# Exploring a minibinder interface on RecX

The binder covers a mostly helical surface of RecX, a regulatory protein, here from Bacteroidota. Exposed aromatic side chains share this surface with glutamines, lysines and glutamates, so it offers both nonpolar and polar partners.

The target sequence: MSAPLYDFDIALNKAQKYCVYQERCQWDIEKKFRDWKVDEEIRDDILVELITQGFINEERFATQFVSGKFRIKQWGKHKIRLELKKRQISTYSINKALESITDEEYRLTLQNLIIKKSRDIKAKNEFEKTQKIAQYLYSKGYETELIWDILHITENE

The starting minibinder, 84 residues long: QKKGKGGLSKKEIKYLLQYMMFLLQLAIQMAAQLAQRAEEDDDDGHPHHSSDDDDDDDDDDADDIARMILELLQEALQVFEALL

The two are predicted to dock like this:
Amino acid sequence: MSAPLYDFDIALNKAQKYCVYQERCQWDIEKKFRDWKVDEEIRDDILVELITQGFINEERFATQFVSGKFRIKQWGKHKIRLELKKRQISTYSINKALESITDEEYRLTLQNLIIKKSRDIKAKNEFEKTQKIAQYLYSKGYETELIWDILHITENE
Amino acid sequence: QKKGKGGLSKKEIKYLLQYMMFLLQLAIQMAAQLAQRAEEDDDDGHPHHSSDDDDDDDDDDADDIARMILELLQEALQVFEALL
């Protein structure tokens, strides 16, 4: 029979330090409980304490995650949403956090990505160049209709 | 240029066909990327692994690429159904 690796106070203190280093969500903490081999019987009590003390907060995490991924990594909303879903963030918190990105900011960031990527892409002709840019933007998580519209791939009037 | 109620105009048909081609071309590009990863990963049988990295910017794994392909194909099918 193996002894518990951490008592409540030791595990709580370790989790608090983990949260101070960087904004964390419940999924992050549960993963660390497994890595640290925290006794399953005390995990929920530690989570409740972290939430009560304000060390973790789902909406705050989602807001900071959205801001960081969009403003620093220039991710599209689709990729941001999928990554938050992987972390079991509620649809409500995801939608609320994504509202902080205005349509104007979103389009401007996308335009800047196109300009930057256009300088670096090696392509035989303009059609291939446009296709490679579209693939890059799609991989960054931007919506297909938006990519289509901003690149003017098909419609001109 | 417009048809009666329930029909698609000539412009609408052209737009939908072009958009469907765009989606299919992206799917083909992603499939080529996926096939290339499979060849590189099978080389020596030693894929490179790092710990779970929440900060991966542009390195989609094979499962992510496959999901992206499926989403593109599903959207293209919806466009095709609108043409029927």
């Amino acid at each position: 029979m193996s002894a518990p690796l951490y008592d409540f106070d030791i595990a709580l203190n370790k989790a608090q330090k983990y949260c101070v280093y960087q904004e964390r969500c419940q999924w992050d903490i549960e993963k660390k409980f497994r890595d640290w081999k925290v006794d399953e019987e005390i995990r929920d009590d530690i989570l409740v304490e972290l939430i009560t003390q304000g060390f973790i907060n789902e909406e705050r995490f989602a807001t900071q995650f959205v801001s960081g991924k969009f403003r620093i990594k220039q991710w599209g909303k689709h990729k941001i949403r999928l990554e938050l879903k992987k972390r079991q963030i509620s649809t409500y918190s995801i939608n609320k956090a994504l509202e902080s990105i205005t349509d104007e900011e979103y389009r401007l960031t996308l335009q800047n990505l196109i300009i930057k990527k256009s300088r670096d892409i090696k392509a035989k002709n303009e059609f291939e160049k446009t296709q490679k840019i579209a693939q890059y933007l799609y991989s960054k998580g931007y919506e297909t209709e938006l990519i289509w519209d901003i690149l003017h791939i098909t419609e001109n009037e | 240029q417009k048809k009666g109620k329930g029909g698609l105009s000539k412009k609408e048909i052209k737009y939908l066909l072009q958009y469907m081609m765009f989606l299919l071309q992206l799917a083909i590009q992603m499939a080529a990327q996926l096939a290339q990863r499979a060849e590189e990963d099978d080389d020596d049988g030693h894929p490179h692994h790092s710990s779970d990295d929440d900060d991966d910017d542009d390195d989609d794994d094979a499962d992510d690429i496959a999901r992206m392909i499926l989403e593109l194909l599903q959207e293209a099918l919806q466009v095709f159904e609108a043409l029927l």

The binder meets RecX with two helices and the acidic loop between them. Each step makes substitutions in the parent, the best design so far. All structures and binding outcomes here are computed, not measured.

## 1. Y19F/F22L

If we make Y19F/F22L, do we lose affinity? Yes, predicted affinity falls sharply, and we keep the starting design.

In the first helix, Phe19 preserves the tyrosine's packing but lacks the hydroxyl for hydrogen bonds to the target's Thr144 and Glu145 backbone. The binder's Phe22 lies against the target's Ala134, Thr144, Ile147 and Trp148, whereas the smaller leucine reaches only Trp148. Either loss could contribute.

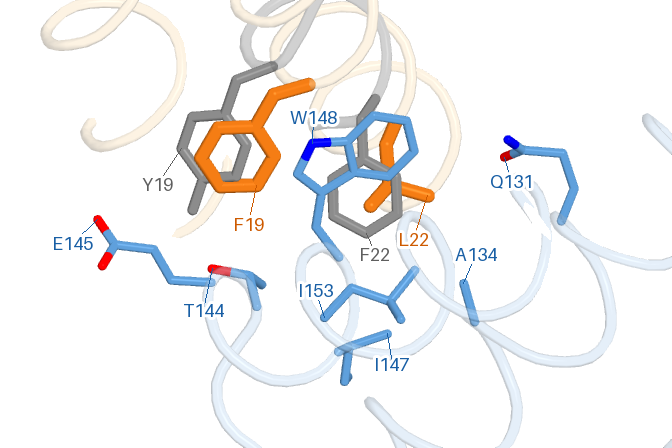
Y19F/F22L near the target's Thr144, Glu145, Ile147 and Trp148, with old side chains gray, new ones orange and target residues blue. Only one of the repeated predictions is pictured each time, with dashes for its possible hydrogen bonds; the discussion ignores those that don't recur across predictions.

## 2. Y19F/L72Y

Where does Y19F/L72Y stand relative to the parent? Far behind in predicted binding, so it is dropped.

The variant has no reliable pose from which to read contacts. In the parent, Leu72 of the second helix rests against the target's Tyr138. A bulkier, more polar tyrosine may fit poorly there, though we cannot yet separate that from Y19F.

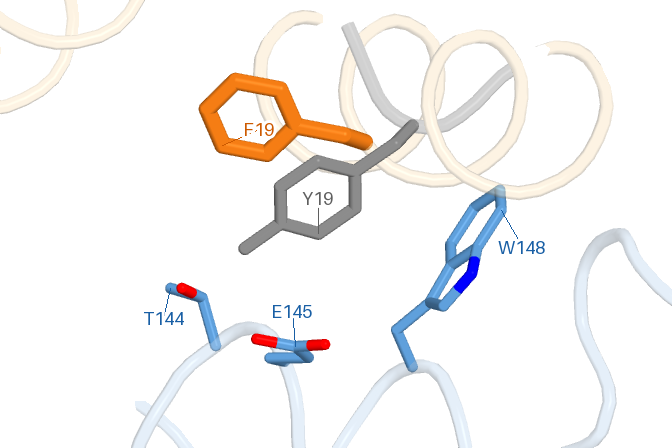
Y19F laid onto the parent's pose, beside the target's Thr144, Glu145 and Trp148.

## 3. L26V/E75L

Is L26V/E75L harmful or helpful to the complex? Very harmful, the prediction says, and the parent stays.

Again the binder cannot be placed with confidence. The parent's Leu26, in the first helix, contacts the target's Ala134 and Gln135, while its Glu75, in the second, hydrogen bonds to the target's Thr144. Valine has less reach and suits helices less well, and leucine's side chain cannot hydrogen bond.

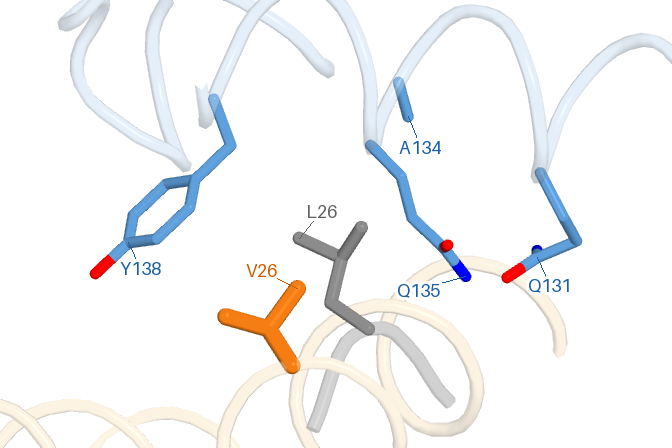
L26V beside the target's Ala134, Gln135 and Tyr138.

## 4. Q18K/Q29A

Does Q18K/Q29A cost us affinity? No, we are predicted to gain it, and this becomes the parent.

Lys18 lies against the target's Trp148, as the glutamine did. Further along the first helix, Ala29 gives up the glutamine's contacts with the target's Gln131 but still touches Gln135, now hydrogen bonding to it through the binder's backbone. A small, helix-favoring residue may let the helix settle better, although neither substitution is tested alone.

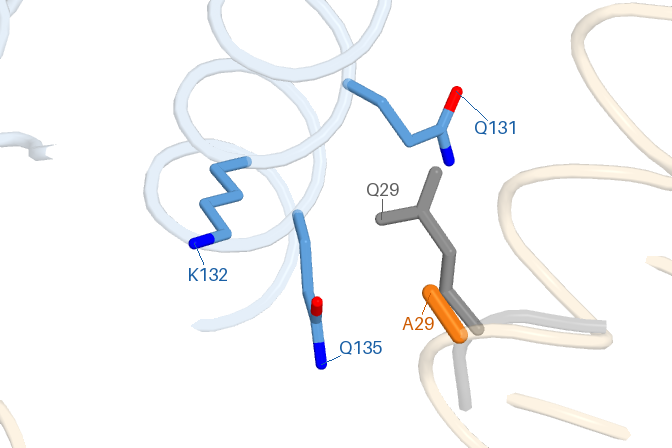
Q29A beside the target's Gln131, Lys132 and Gln135.

## 5. K18N/E75S

How does K18N/E75S compare with the parent? Level in computed binding, so we do not adopt it.

Asn18 still touches the target's Trp148. Ser75 makes no lasting contact, losing both the glutamate's hydrogen bond to the target's Thr144 and its uncomfortable closeness to Glu145. Those effects may cancel. If Glu75 is dispensable, L26V becomes the likelier cause of the loss in step 3.

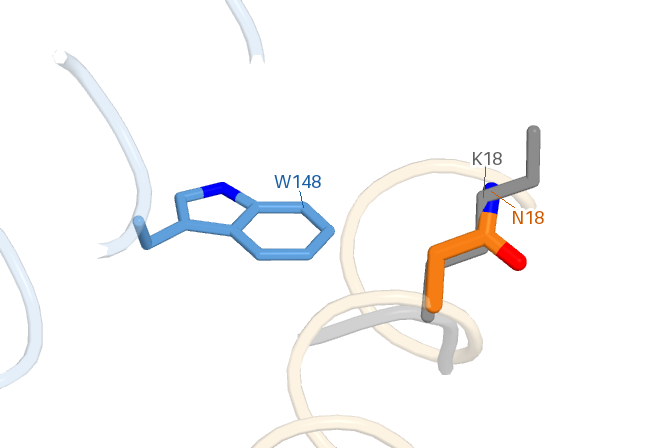
K18N beside the target's Trp148.

## 6. M68L/E71Q

Does M68L/E71Q help or harm the complex? It is predicted to harm it, and we set it aside.

Both positions lie in the second helix. Leu68 keeps the methionine's packing and backbone hydrogen bond with the target's Tyr138. Gln71 still hydrogen bonds to the target's His78, but without the glutamate's charge. That charge may matter near a histidine, though such similar contacts explain little.

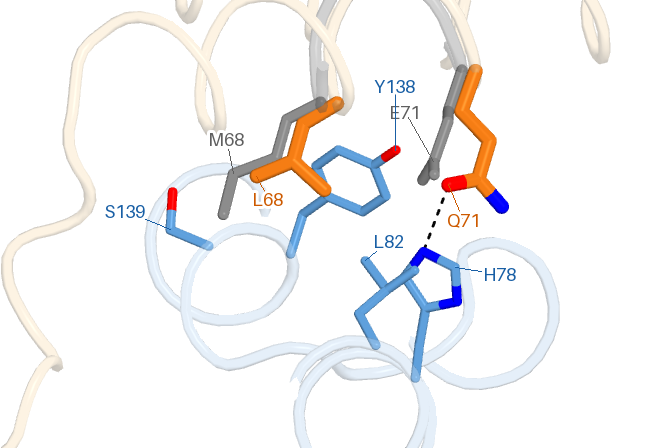
M68L/E71Q near the target's His78, Leu82, Tyr138 and Ser139.

## 7. Y15T/D60N

If we make Y15T/D60N, does affinity fall? No, predicted affinity rises, and we carry both substitutions forward.

The first helix's Tyr15 packs against and hydrogen bonds to the target's Trp148, which threonine only grazes. In the loop, Asn60 trades the aspartate's salt bridge with the target's Lys79 for hydrogen bonds to Lys79 and the Ser139 backbone. An amide can donate as well as accept, which may suit this spot, but the credit belongs to the pair.

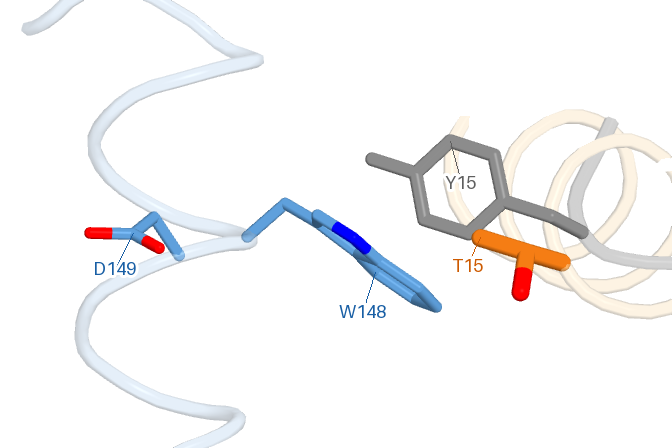
Y15T beside the target's Trp148 and Asp149.

## 8. Y19K/N60L

Where does Y19K/N60L stand against this parent? Behind it in modelled binding, so it is discarded.

Lys19 gives up the tyrosine's hydrogen bonds, forms a salt bridge with the target's Glu145 and still touches Trp148. Leu60 lies against the target's Lys79 and Ser139 but cannot reproduce the asparagine's hydrogen bonds. Its substitution leaves those polar groups without a replacement partner, a plausible cost.

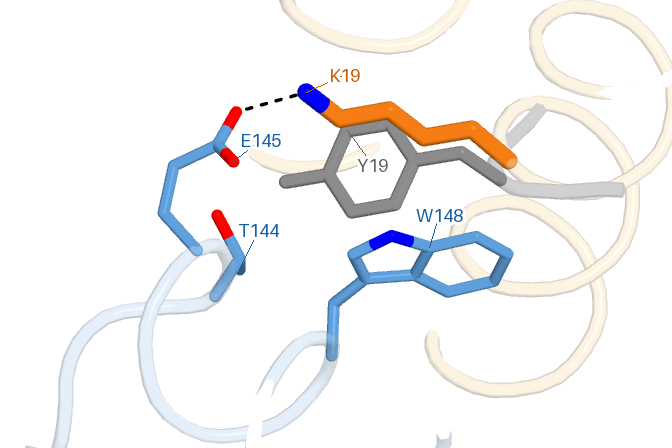
Y19K beside the target's Thr144, Glu145 and Trp148.

## 9. D57W/N60Y

Is D57W/N60Y helpful or harmful? Harmful by prediction, and the parent is retained.

In the loop, Asp57 touches the target's Trp75 and bonds through its own backbone to Lys79, while tryptophan contacts Ser139 instead. Tyr60 reaches the target's Leu82 and keeps the hydrogen bond to the Ser139 backbone, but loses the one to Lys79. Hydrogen bonds from the first helix to the target's Gln135 and Glu145 also vanish, suggesting that the bulky rings shift the binder.

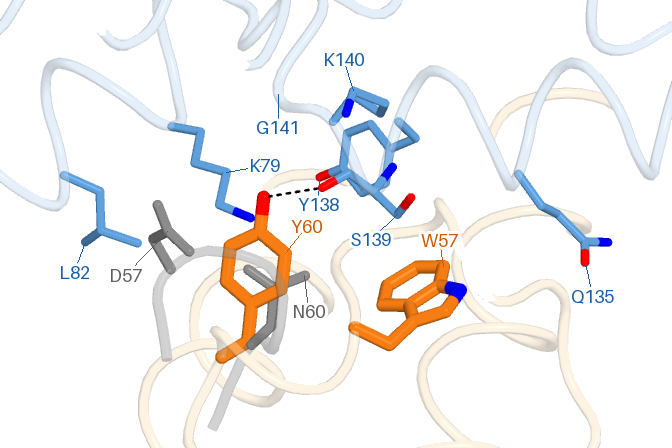
D57W/N60Y near the target's Lys79, Leu82 and Ser139, with the old binder laid onto the new pose.

## 10. Y19K/D54E

Do we lose affinity with Y19K/D54E? No, predicted affinity is about the same, and we stay with the parent.

Lys19 again pairs with the target's Glu145 and touches Trp148, while loop position 54 makes no persistent contact as either acid. Lysine thus seems an adequate stand-in for Tyr19, which points to N60L as the trouble in step 8.

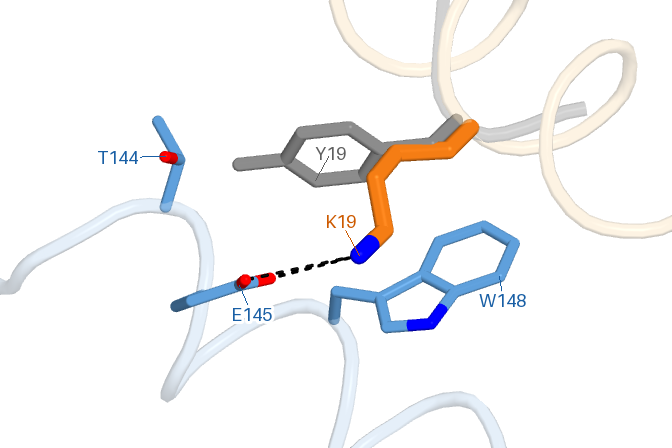
Y19K with the target's Thr144, Glu145 and Trp148.

## 11. F22M/L72V

How does F22M/L72V rank against the parent? Far behind in computed binding, and it goes no further.

No dependable pose emerges. The parent's Phe22 fills the patch around the target's Ile147 and Trp148, and its Leu72 meets Tyr138. Flexible methionine and shorter valine are both hydrophobic, so we may infer that shape matters too at one or both positions.

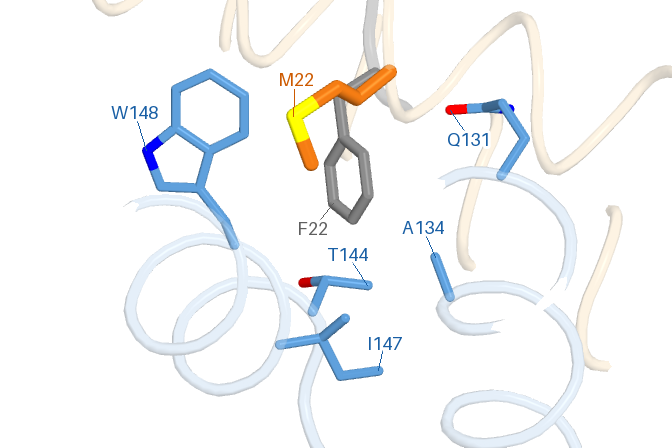
F22M laid onto the parent's pose, near the target's Ala134, Thr144, Ile147 and Trp148.

## 12. L23H/D55Y

Does L23H/D55Y harm the complex or help it? Neither: it is predicted to be roughly neutral and is not kept.

In the first helix, His23 preserves the leucine's contact with the target's Thr144 and adds a hydrogen bond. However, the binder's Tyr19 and Glu75 lose theirs to that threonine, so this looks like an exchange of partners. In the loop, Asp55 only brushes the target's Lys69, and tyrosine finds no stable contact.

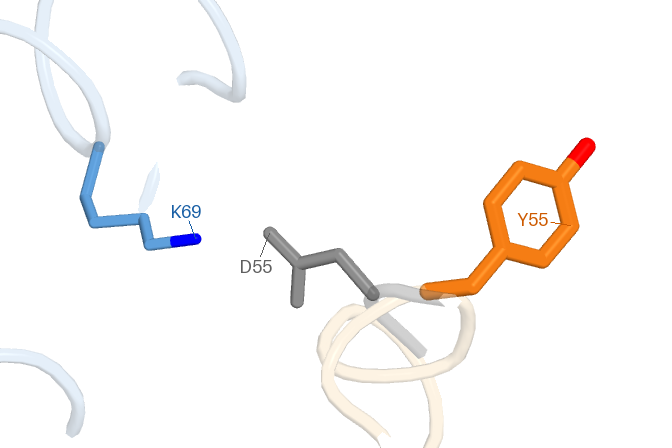
D55Y with the target's Lys69.

## 13. L26A/A29S

If we make L26A/A29S, is affinity lost? Yes, predicted affinity drops steeply, so the parent stands.

Ala26 no longer reaches the target's Ala134 and Gln135. Ser29 loses the backbone hydrogen bond to Gln135 and scarcely meets that residue. This stretch of the first helix probably needs close packing, which the pair largely removes.

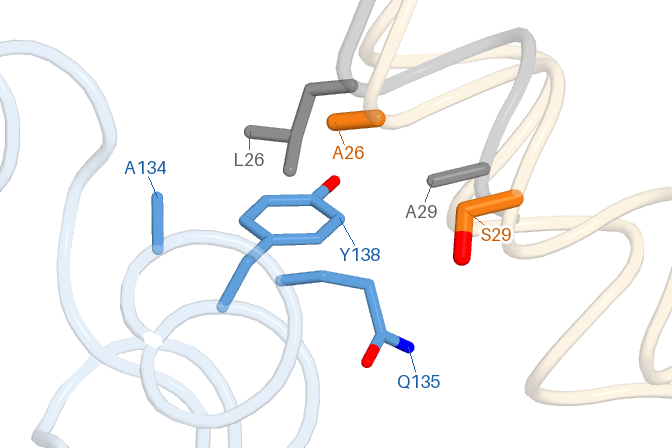
L26A/A29S near the target's Ala134, Gln135 and Tyr138.

## 14. K18A/M68L

Where does K18A/M68L stand? Level with the parent in predicted binding, so nothing is carried forward.

Even alanine at binder position 18 touches the target's Trp148. Leu68 loses the methionine's contact with the target's Ser139 but preserves both packing and backbone bonding with Tyr138. Its apparent tolerance shifts suspicion in step 6 toward E71Q, although the parent has changed since then.

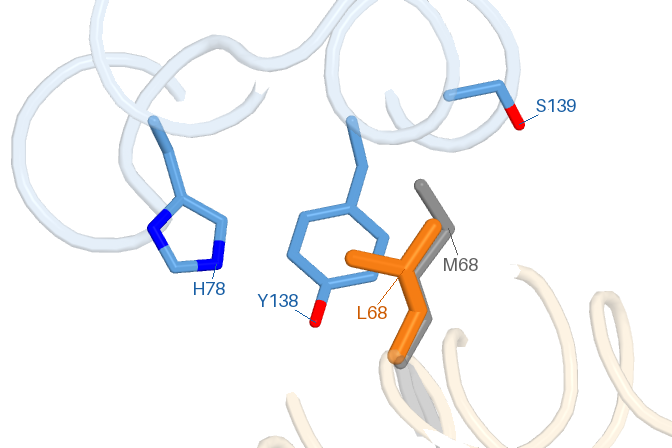
M68L near the target's His78, Tyr138 and Ser139.

## 15. M30E/E71Y

Is M30E/E71Y harmful or helpful to binding? Harmful in the prediction, and we leave it behind.

Glu30, in the first helix, touches the target's Tyr138 as methionine does, but brings a charge against the ring. Tyr71 replaces the glutamate's hydrogen bond to the target's His78 with packing against His78 and Leu82. As in step 6, removing the acid accompanies a decline, though M30E could contribute.

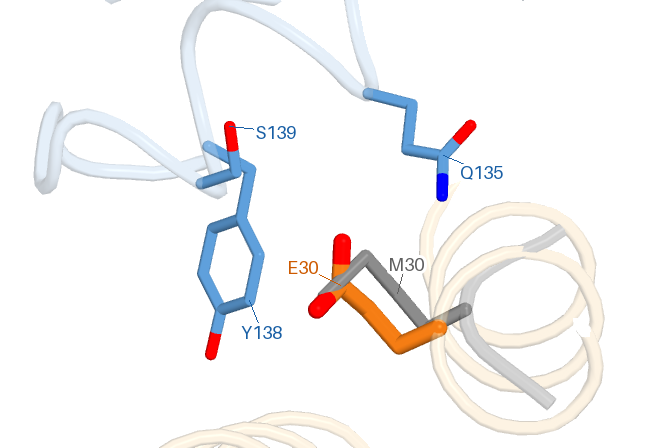
M30E beside the target's Gln135, Tyr138 and Ser139.

## 16. Y19F/D59L

Does affinity fall with Y19F/D59L? No, it is predicted to hold about steady, and the parent remains.

Phe19 lies against the target's Thr144, Glu145 and Trp148 without the tyrosine's hydrogen bonds. Loop position 59 only skims the target's Lys79, before and after. The hydroxyl appears optional, making F22L and L72Y the likelier causes of the losses in steps 1 and 2, albeit in an earlier parent.

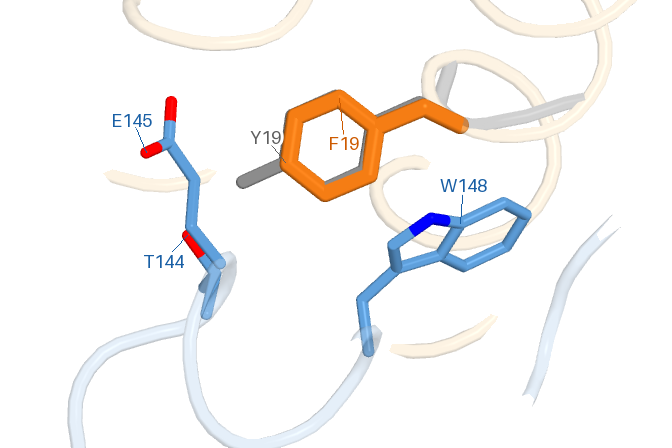
Y19F beside the target's Thr144, Glu145 and Trp148.

## 17. D58N/M68E

How does D58N/M68E compare with the parent? It is computed to fall far behind and is rejected.

The binder's placement becomes uncertain. In the parent, the loop's Asp58 only grazes the target's Lys73, Trp75 and Lys79, whereas Met68 sits against Tyr138 and Ser139. Since leucine seems acceptable at position 68, burying a charge there is a plausible explanation, but D58N is not excluded.

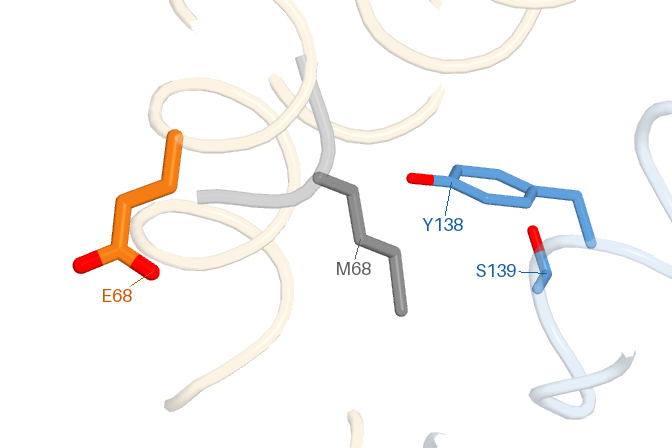
M68E laid onto the parent's pose, beside the target's Tyr138 and Ser139.

## 18. F22W/L26V

Does F22W/L26V help or harm the complex? It is predicted to do great harm, and we keep the parent.

Trp22 retains the phenylalanine's packing partners and adds a hydrogen bond to the target's Gln131. Val26 loses the target's Ala134 and only brushes Gln135 and Tyr138, while the binder's Ala29 loses its backbone bond to Gln135. Shortening Leu26 again accompanies a large loss, though the bigger ring could also displace the helix.

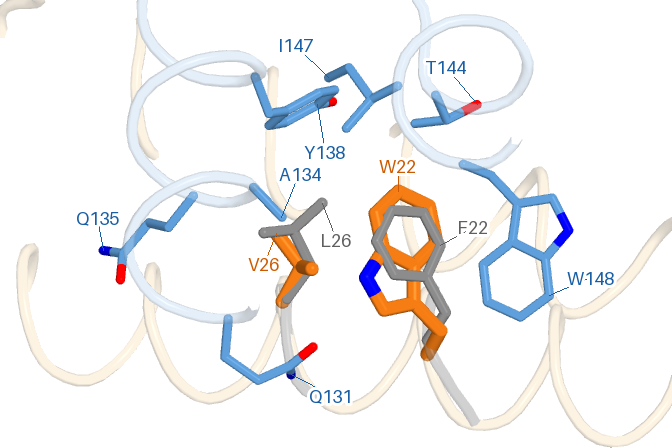
F22W/L26V near the target's Gln131, Ala134, Gln135, Tyr138 and Trp148.

## What the target asks of a binder

The best design comes from step 7 and carries Y15T/Q18K/Q29A/D60N. It is predicted to bind far better than the start, with a confidently modelled interface.

Its sequence: QKKGKGGLSKKEIKTLLKYMMFLLQLAIAMAAQLAQRAEEDDDDGHPHHSSDDDDDDDDNDADDIARMILELLQEALQVFEALL

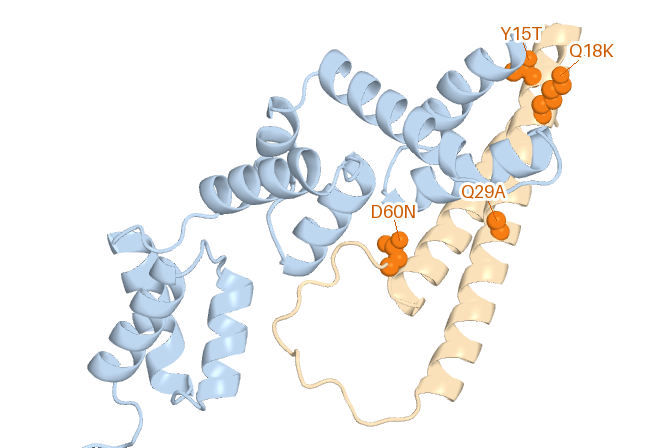
The final complex, with the target pale blue, the binder pale orange and side chains that differ from the start as orange spheres.

The predictions favor well-fitted hydrophobic side chains at the center: binder Phe22 against the target's Ala134, Thr144, Ile147 and Trp148, Leu26 against Ala134 and Gln135, and Leu72 against Tyr138. Every variant altering one of these does far worse, though always with a second substitution present. At binder position 68, methionine or leucine suits the target's Tyr138.

Around this center, they favor a small alanine at binder position 29 by the target's Gln135, asparagine at 60 for Lys79 and the Ser139 backbone, and glutamate at 71 for His78. Binder positions 18, 19, 23 and 75 appear more forgiving, and position 15 does not seem to need a ring.

The predictions argue against shortening Leu26, reshaping Phe22 or Leu72, placing acids at 30 or 68 against the target's Tyr138, and trading the polar contacts at 60 and 71 for nonpolar bulk.